# Mutating a minibinder against a Nitrospirota beta-lactamase-related protein

The target is a beta-lactamase-related domain-containing protein from a Nitrospirota bacterium; the sequence used may represent just one domain.

Target sequence: MKHKLKGNYEREREVWLDGERLDPKPSQKYHNHSPDGFNWGYLGSGCAQLALAIMLKLTGEAVGYQMFKEKVIAGLPQGESFEIEFEL

Starting binder, 79 residues: SRIVQFFMDFAAAYLRAVKSLPGPEGREKKRELLEEYLRKGGKLYDEIKKDPDVTPVQKDDAREVLLWNARKMLELIAQ

A model of the two together, with the target as the first chain:
Amino acid sequence: MKHKLKGNYEREREVWLDGERLDPKPSQKYHNHSPDGFNWGYLGSGCAQLALAIMLKLTGEAVGYQMFKEKVIAGLPQGESFEIEFEL
Amino acid sequence: SRIVQFFMDFAAAYLRAVKSLPGPEGREKKRELLEEYLRKGGKLYDEIKKDPDVTPVQKDDAREVLLWNARKMLELIAQ
Repeated sequence: MKHKLKGNYEREREVWLDGERLDPKPSQKYHNHSPDGFNWGYLGSGCAQLALAIMLKLTGEAVGYQMFKEKVIAGLPQGESFEIEFEL
Repeated sequence: SRIVQFFMDFAAAYLRAVKSLPGPEGREKKRELLEEYLRKGGKLYDEIKKDPDVTPVQKDDAREVLLWNARKMLELIAQ
């Protein structure tokens, strides 16, 4: 199933998954990689946090989020807004 | 964080310079830019490691930004 992911770097790195704002807090409660929230375009803590949030939201489980970080999140445009489609 | 953004801006300047050079003909210049990037980036990283107001997470993130962009420059050199 295809999903849509949108990041607005200039709006405090706000992320939208399938048209809904993705809240960092539930994933931070699960495992707080990044107190400052989401980031993308490299292999840092905000990238791990974003990948975890997406996997928890879409699957209800954390399984595979480090791989998702490496394959999808790290490749997003560093320091820039984006809009992509992806499949798990 | 301001720390991560600072290192992203630093890396972006070098990445733009590397991308502006012609492919095989510019390879030596690309290597010189990468070496300068690593030298200056390493010094900047050493400064944040000494700063008691920078958290361990921020230090790790700065290092990861430096390394990620170094890897990108290496890929461009290899083309």

The site consisted mostly of target loops, including Y9, the stretch around Y42 and L43, and Q78 to E80. Strand residue R13 and helical residues S45, G46 and A74 also contributed. The binder faced it with helices 1 and 3.

All structures and outcomes here are computed predictions, with no affinity measurements behind them. Each variant was made from, and compared with, the best design so far, called the incumbent.

## K40E

Binder K40, on helix 2, had no steady contact with the target. Reversing its charge gave a variant that ranked higher and became the incumbent. E40 made no steady contact either, while binder D61 lost a hydrogen bond to target S45 and binder E64 lost its packing against target G44. These contacts do not explain the gain.

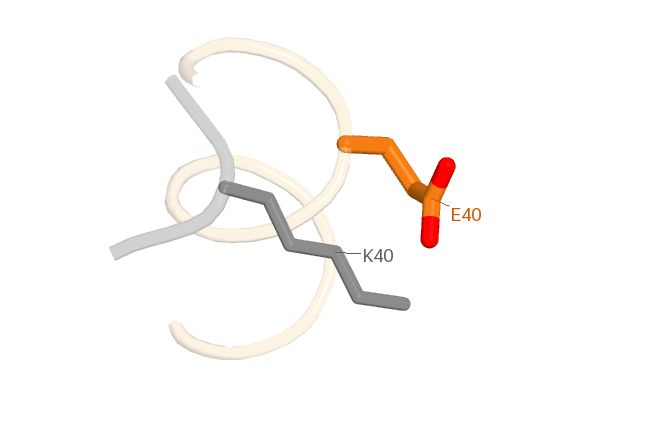
K40E, with no target residue near enough to draw; close-ups show the old side chain in gray, the new in orange and target residues in blue. In every panel, a dashed line is a polar contact in that particular model; some don't hold up in repeat predictions, and the text doesn't count them.

## L15M

L15, on binder helix 1, only grazed target Q78. With methionine there, predicted binding was reduced. M15 stayed just as marginal to the interface, so any cost may lie in how the more flexible side chain packed within the binder.

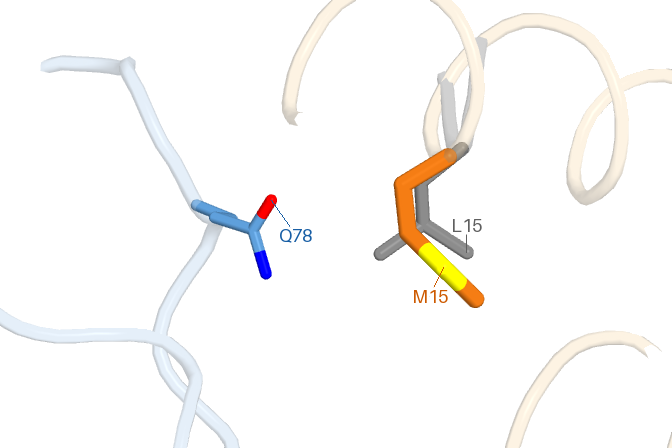
L15M beside target Q78.

## Q5Y

On helix 1, binder Q5 hydrogen-bonded to target Y9 and R13. The tyrosine variant was far inferior by the score. Y5 rested against R13 but formed neither bond. Glutamine's amide can both donate and accept hydrogen bonds, and a rigid ring probably could not place its hydroxyl to do the same job.

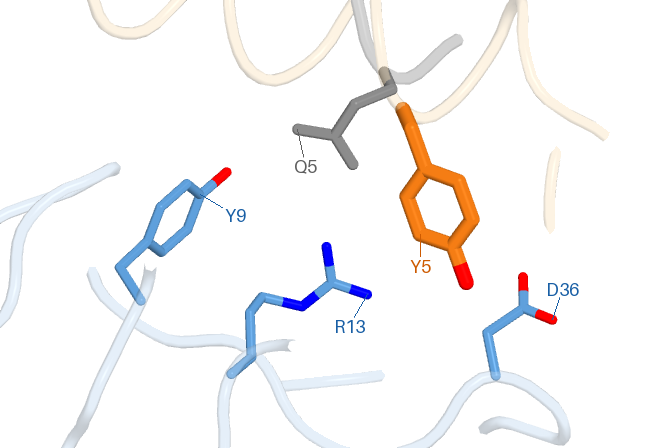
Q5Y with target Y9, R13 and D36.

## V65L

Binder V65, on helix 3, packed against target Y42. Leucine was predicted to stabilize the complex, and the mutation was carried forward. L65 kept the Y42 contact, and binder E64 gained packing against target L43. Leucine reaches a little farther than valine and is more comfortable in a helix; either property may have helped.

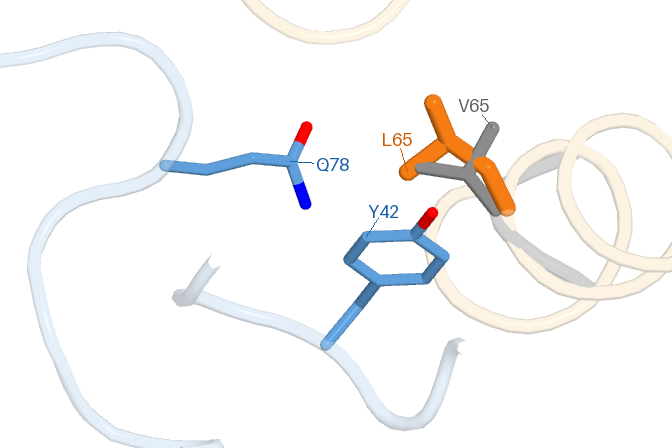
V65L with target Y42 and Q78.

## D61W

Binder D61, on helix 3, lay against target S45 and hydrogen-bonded to its side chain and backbone. The tryptophan variant ranked far lower. It could not be placed confidently on the target, so its contacts are unknown. A large ring likely had no room in a spot suited to a compact hydrogen-bond acceptor.

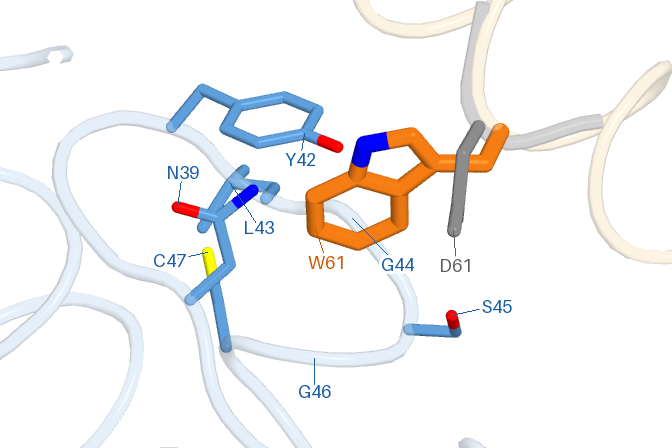
D61W laid onto the incumbent's pose, with target N39 and Y42 through C47.

## W68Y

W68, on binder helix 3, covered target G41, Y42 and L43. Predicted binding improved with tyrosine, and this variant became the incumbent. Y68 gave up the G41 contact, kept Y42 and L43, and hydrogen-bonded to the backbone of target A74. The smaller ring seems to have preserved the useful packing while bringing a hydroxyl within reach of a polar partner.

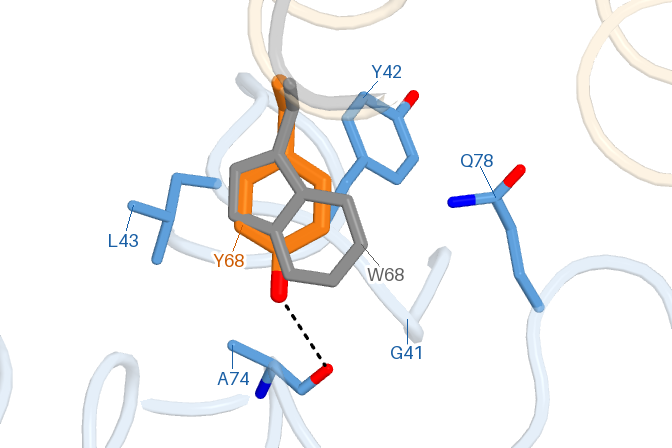
W68Y with target G41, Y42, L43, A74 and Q78.

## L65W

Binder L65 sat against target Y42. Tryptophan in its place was predicted to bind much worse, and no reliable pose emerged. Although leucine had improved on valine, the space beside Y42 was probably too small for a rigid double ring.

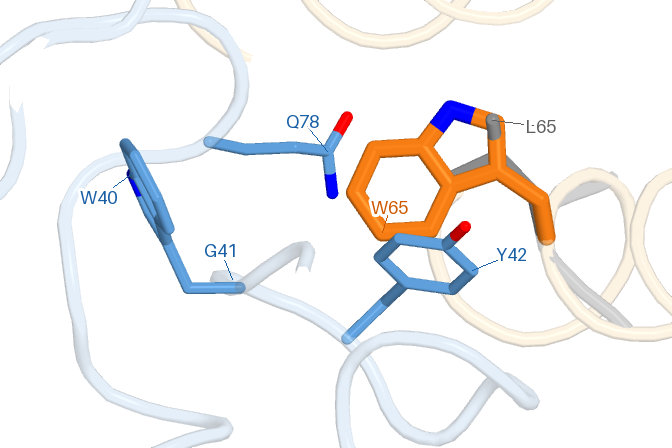
L65W superimposed on the incumbent's pose, with target W40, G41, Y42 and Q78.

## N69F

On helix 3, binder N69 formed a hydrogen bond with target Q78. The phenylalanine variant fell far below the incumbent in rank, and its placement on the target was uncertain. Phenylalanine adds bulk and has no polar group to offer Q78, and both may have counted against it.

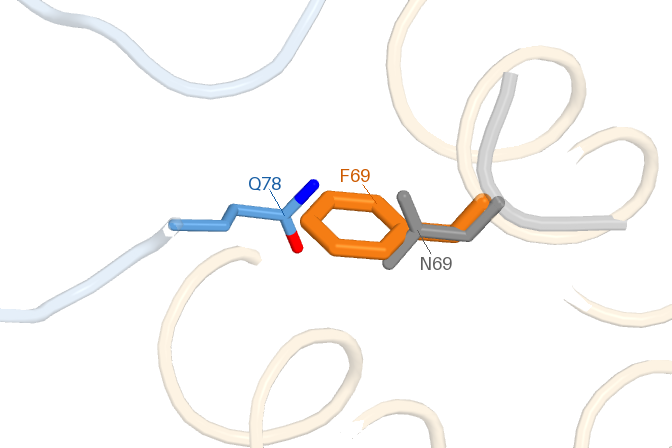
N69F overlaid on the incumbent's pose, near target Q78.

## D61E

In the incumbent, binder D61 packed against target Y42 and hydrogen-bonded to Y42, S45 and the S45 backbone. Lengthening it to glutamate was predicted to destabilize the complex greatly.

E61 kept those hydrogen bonds, added one to the backbone of target G46, and packed against G44 and S45 instead of Y42. Binder L65 also picked up target Q78. The contacts alone would not suggest such a loss. Perhaps the extra carbon strained the fit, which, together with D61W, would point to a need for a short side chain.

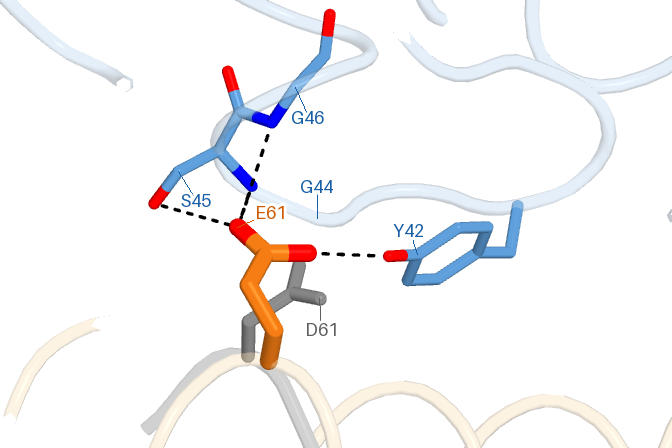
D61E with target Y42, G44, S45 and G46.

## A12L

Binder A12, on helix 1, nestled against target Q78 and hydrogen-bonded to it through the binder backbone. With leucine, predicted binding was sharply reduced. L12 still touched Q78, but the backbone bond disappeared, as did the bonds from binder Q5 to target Y9 and R13. The larger side chain probably pushed helix 1 out of position.

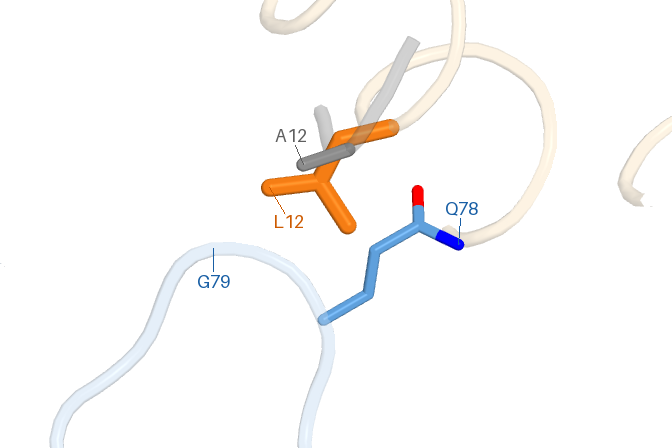
A12L with target Q78 and G79.

## A12E

This mutation put a charge in place of binder A12, with its methyl packing and backbone bond to target Q78. The variant was far inferior by the score. E12 hydrogen-bonded to target Y9 and packed against Q78 and G79, but the backbone bond and Q5's bonds were again lost. Similar damage from a hydrophobic and an acidic residue suggests that size was the main problem.

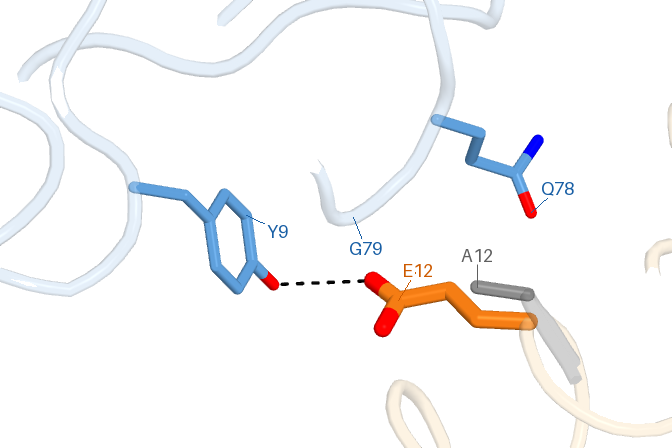
A12E with target Y9, Q78 and G79.

## E64W

Binder E64, on helix 3, leaned on target L43. The tryptophan variant ranked lower. Despite its large hydrophobic surface, W64 hardly reached L43. The ring apparently found no snug fit, and the charge it replaced may also have been useful.

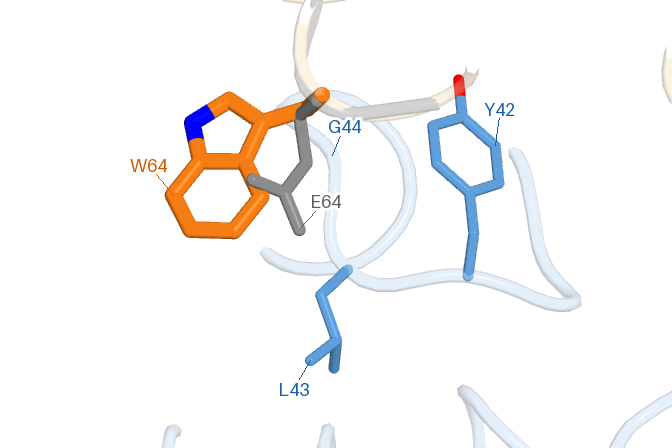
E64W with target Y42, L43 and G44.

## N69L

Leucine is close in size to binder N69 but lacks the amide that bonded to target Q78. This variant was predicted to bind far worse. Both L69 and binder L65 packed against Q78, while binder A12 lost its packing and backbone bond there, and binder Q5 lost its bond to target Y9. The asparagine may have helped hold Q78 where helix 1 could also engage it.

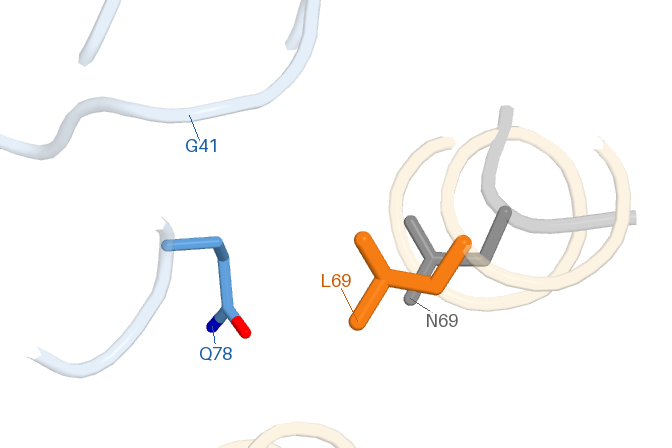
N69L with target G41 and Q78.

## A12T

Threonine was a more modest enlargement of binder A12, which lay close against target Q78. Predicted binding was reduced, though less than with leucine or glutamate. T12 made a hydrogen bond to Q78 in place of alanine's packing and backbone bond. A milder penalty for a smaller addition fits the idea of a tight space.

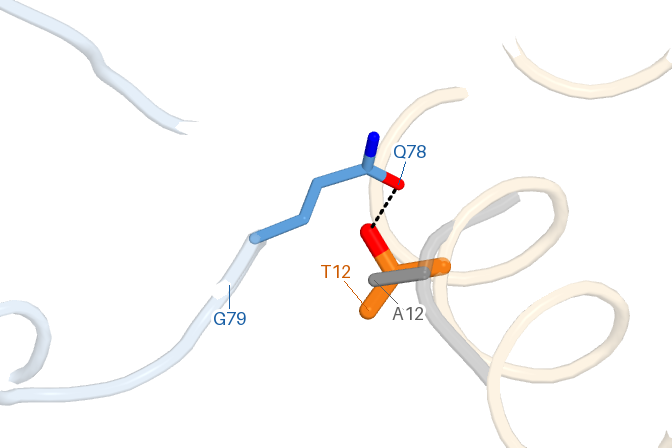
A12T with target Q78 and G79.

## A11S

Binder A11, on helix 1, barely brushed target Q78. With serine, predicted binding was essentially unchanged, and the incumbent stayed. S11 remained peripheral, although binder L15 now packed against Q78. Unlike its neighbor at 12, this position seemed to have room for a small polar group.

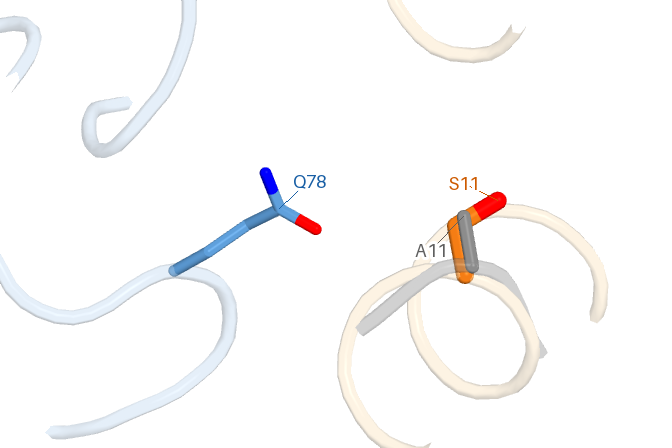
A11S beside target Q78.

## L65M

Methionine replaced the branched side chain with which binder L65 met target Y42. The variant was inferior by the score. M65 touched both Y42 and target Q78, but binder A12 lost its backbone bond to Q78. The longer chain may have intruded on that arrangement, making leucine the best fit of the residues tried here.

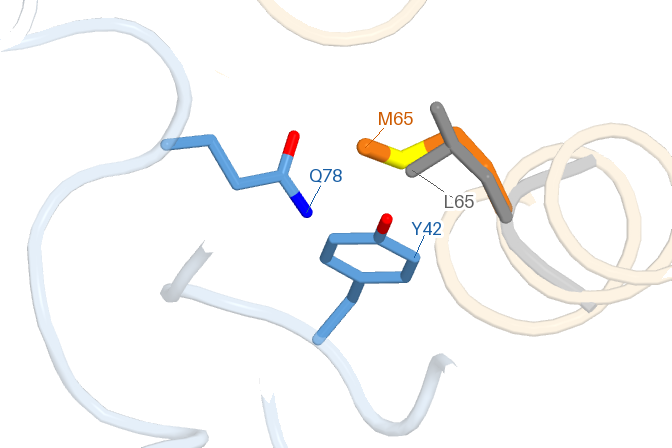
L65M with target Y42 and Q78.

## E64Y

Tyrosine took the place of binder E64, which packed against target L43. The mutation was predicted to destabilize the complex. Y64 retained the L43 contact, and binder D9 gained a hydrogen bond to target Y9, so the contacts do not account for the decline. As with tryptophan, losing a flexible, charged side chain may have mattered.

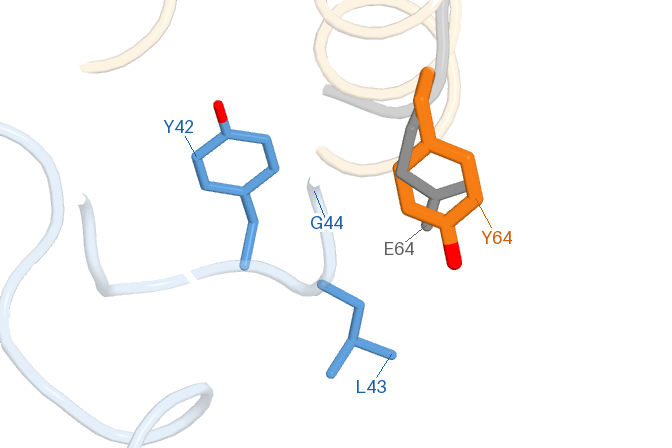
E64Y with target Y42, L43 and G44.

## N69H

Histidine, like binder N69, can offer a hydrogen bond to target Q78. The variant ranked much lower. H69 did bond to Q78 and also packed against it, while binder M8 gained a backbone bond to Q78 and binder L65 gained packing there. Keeping a hydrogen bond was therefore not enough. Taken with phenylalanine and leucine, this suggests that asparagine's size and amide geometry both mattered.

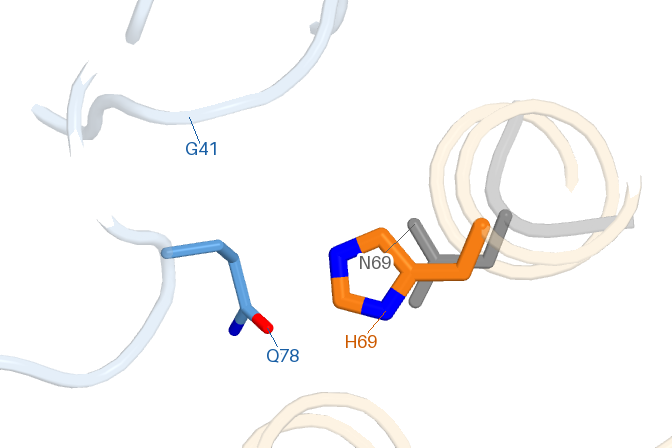
N69H with target G41 and Q78.

## V57S

Binder V57, on helix 3, made only glancing contact with target H33, P35 and S45. Serine was predicted to bind far worse. S57 grazed the same residues, leaving the large drop unexplained by contacts. Valine may have shielded the nearby hydrogen bonds at S45 or supported the binder's own structure.

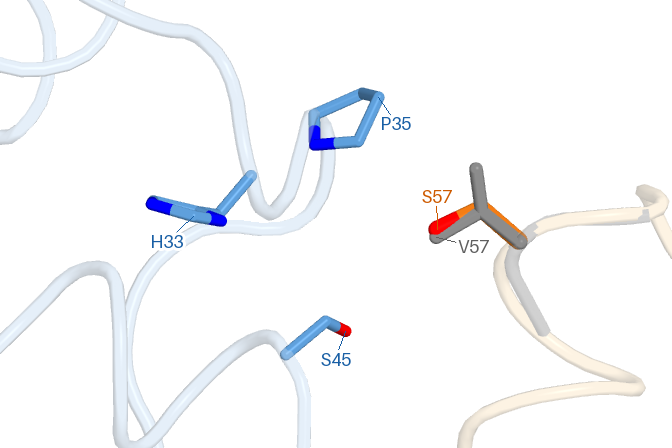
V57S with target H33, P35 and S45.

## The resulting design

The best design combined K40E, V65L and W68Y. It ranked far above the starting binder, with a confidently predicted interface.

Final sequence: SRIVQFFMDFAAAYLRAVKSLPGPEGREKKRELLEEYLREGGKLYDEIKKDPDVTPVQKDDARELLLYNARKMLELIAQ

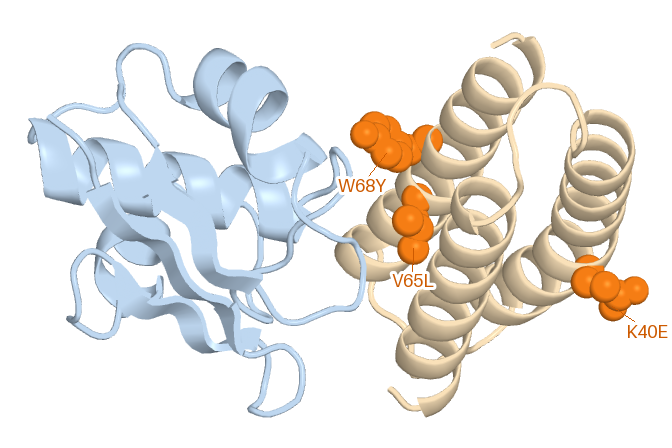
The whole final complex, with the target in pale blue, the binder in pale orange and the mutated side chains as orange spheres.

## What this target wants from a binder

The predictions favored moderately sized side chains around target Y42 and L43: leucine at binder position 65, and at 68 a tyrosine that also reached the A74 backbone. At 64, glutamate outranked both aromatics tried.

Around that patch, they favored precisely fitted polar groups: binder D61 for target Y42 and S45, N69 for target Q78, and Q5 for target Y9 and R13. Binder position 12 did best as alanine, close against Q78. The final model also paired binder R16 with target E80 in a salt bridge and binder Q58 with target D36 in a hydrogen bond, though neither position was mutated. Valine over serine at binder 57 and glutamate over lysine at 40 were preferred for reasons the contacts did not reveal.

The predictions argued against enlarging binder positions 12 and 61, putting rings at 5, 64, 65 or 69, and making 69 hydrophobic. Extra contacts were a poor guide, since several variants gained them and still ranked lower.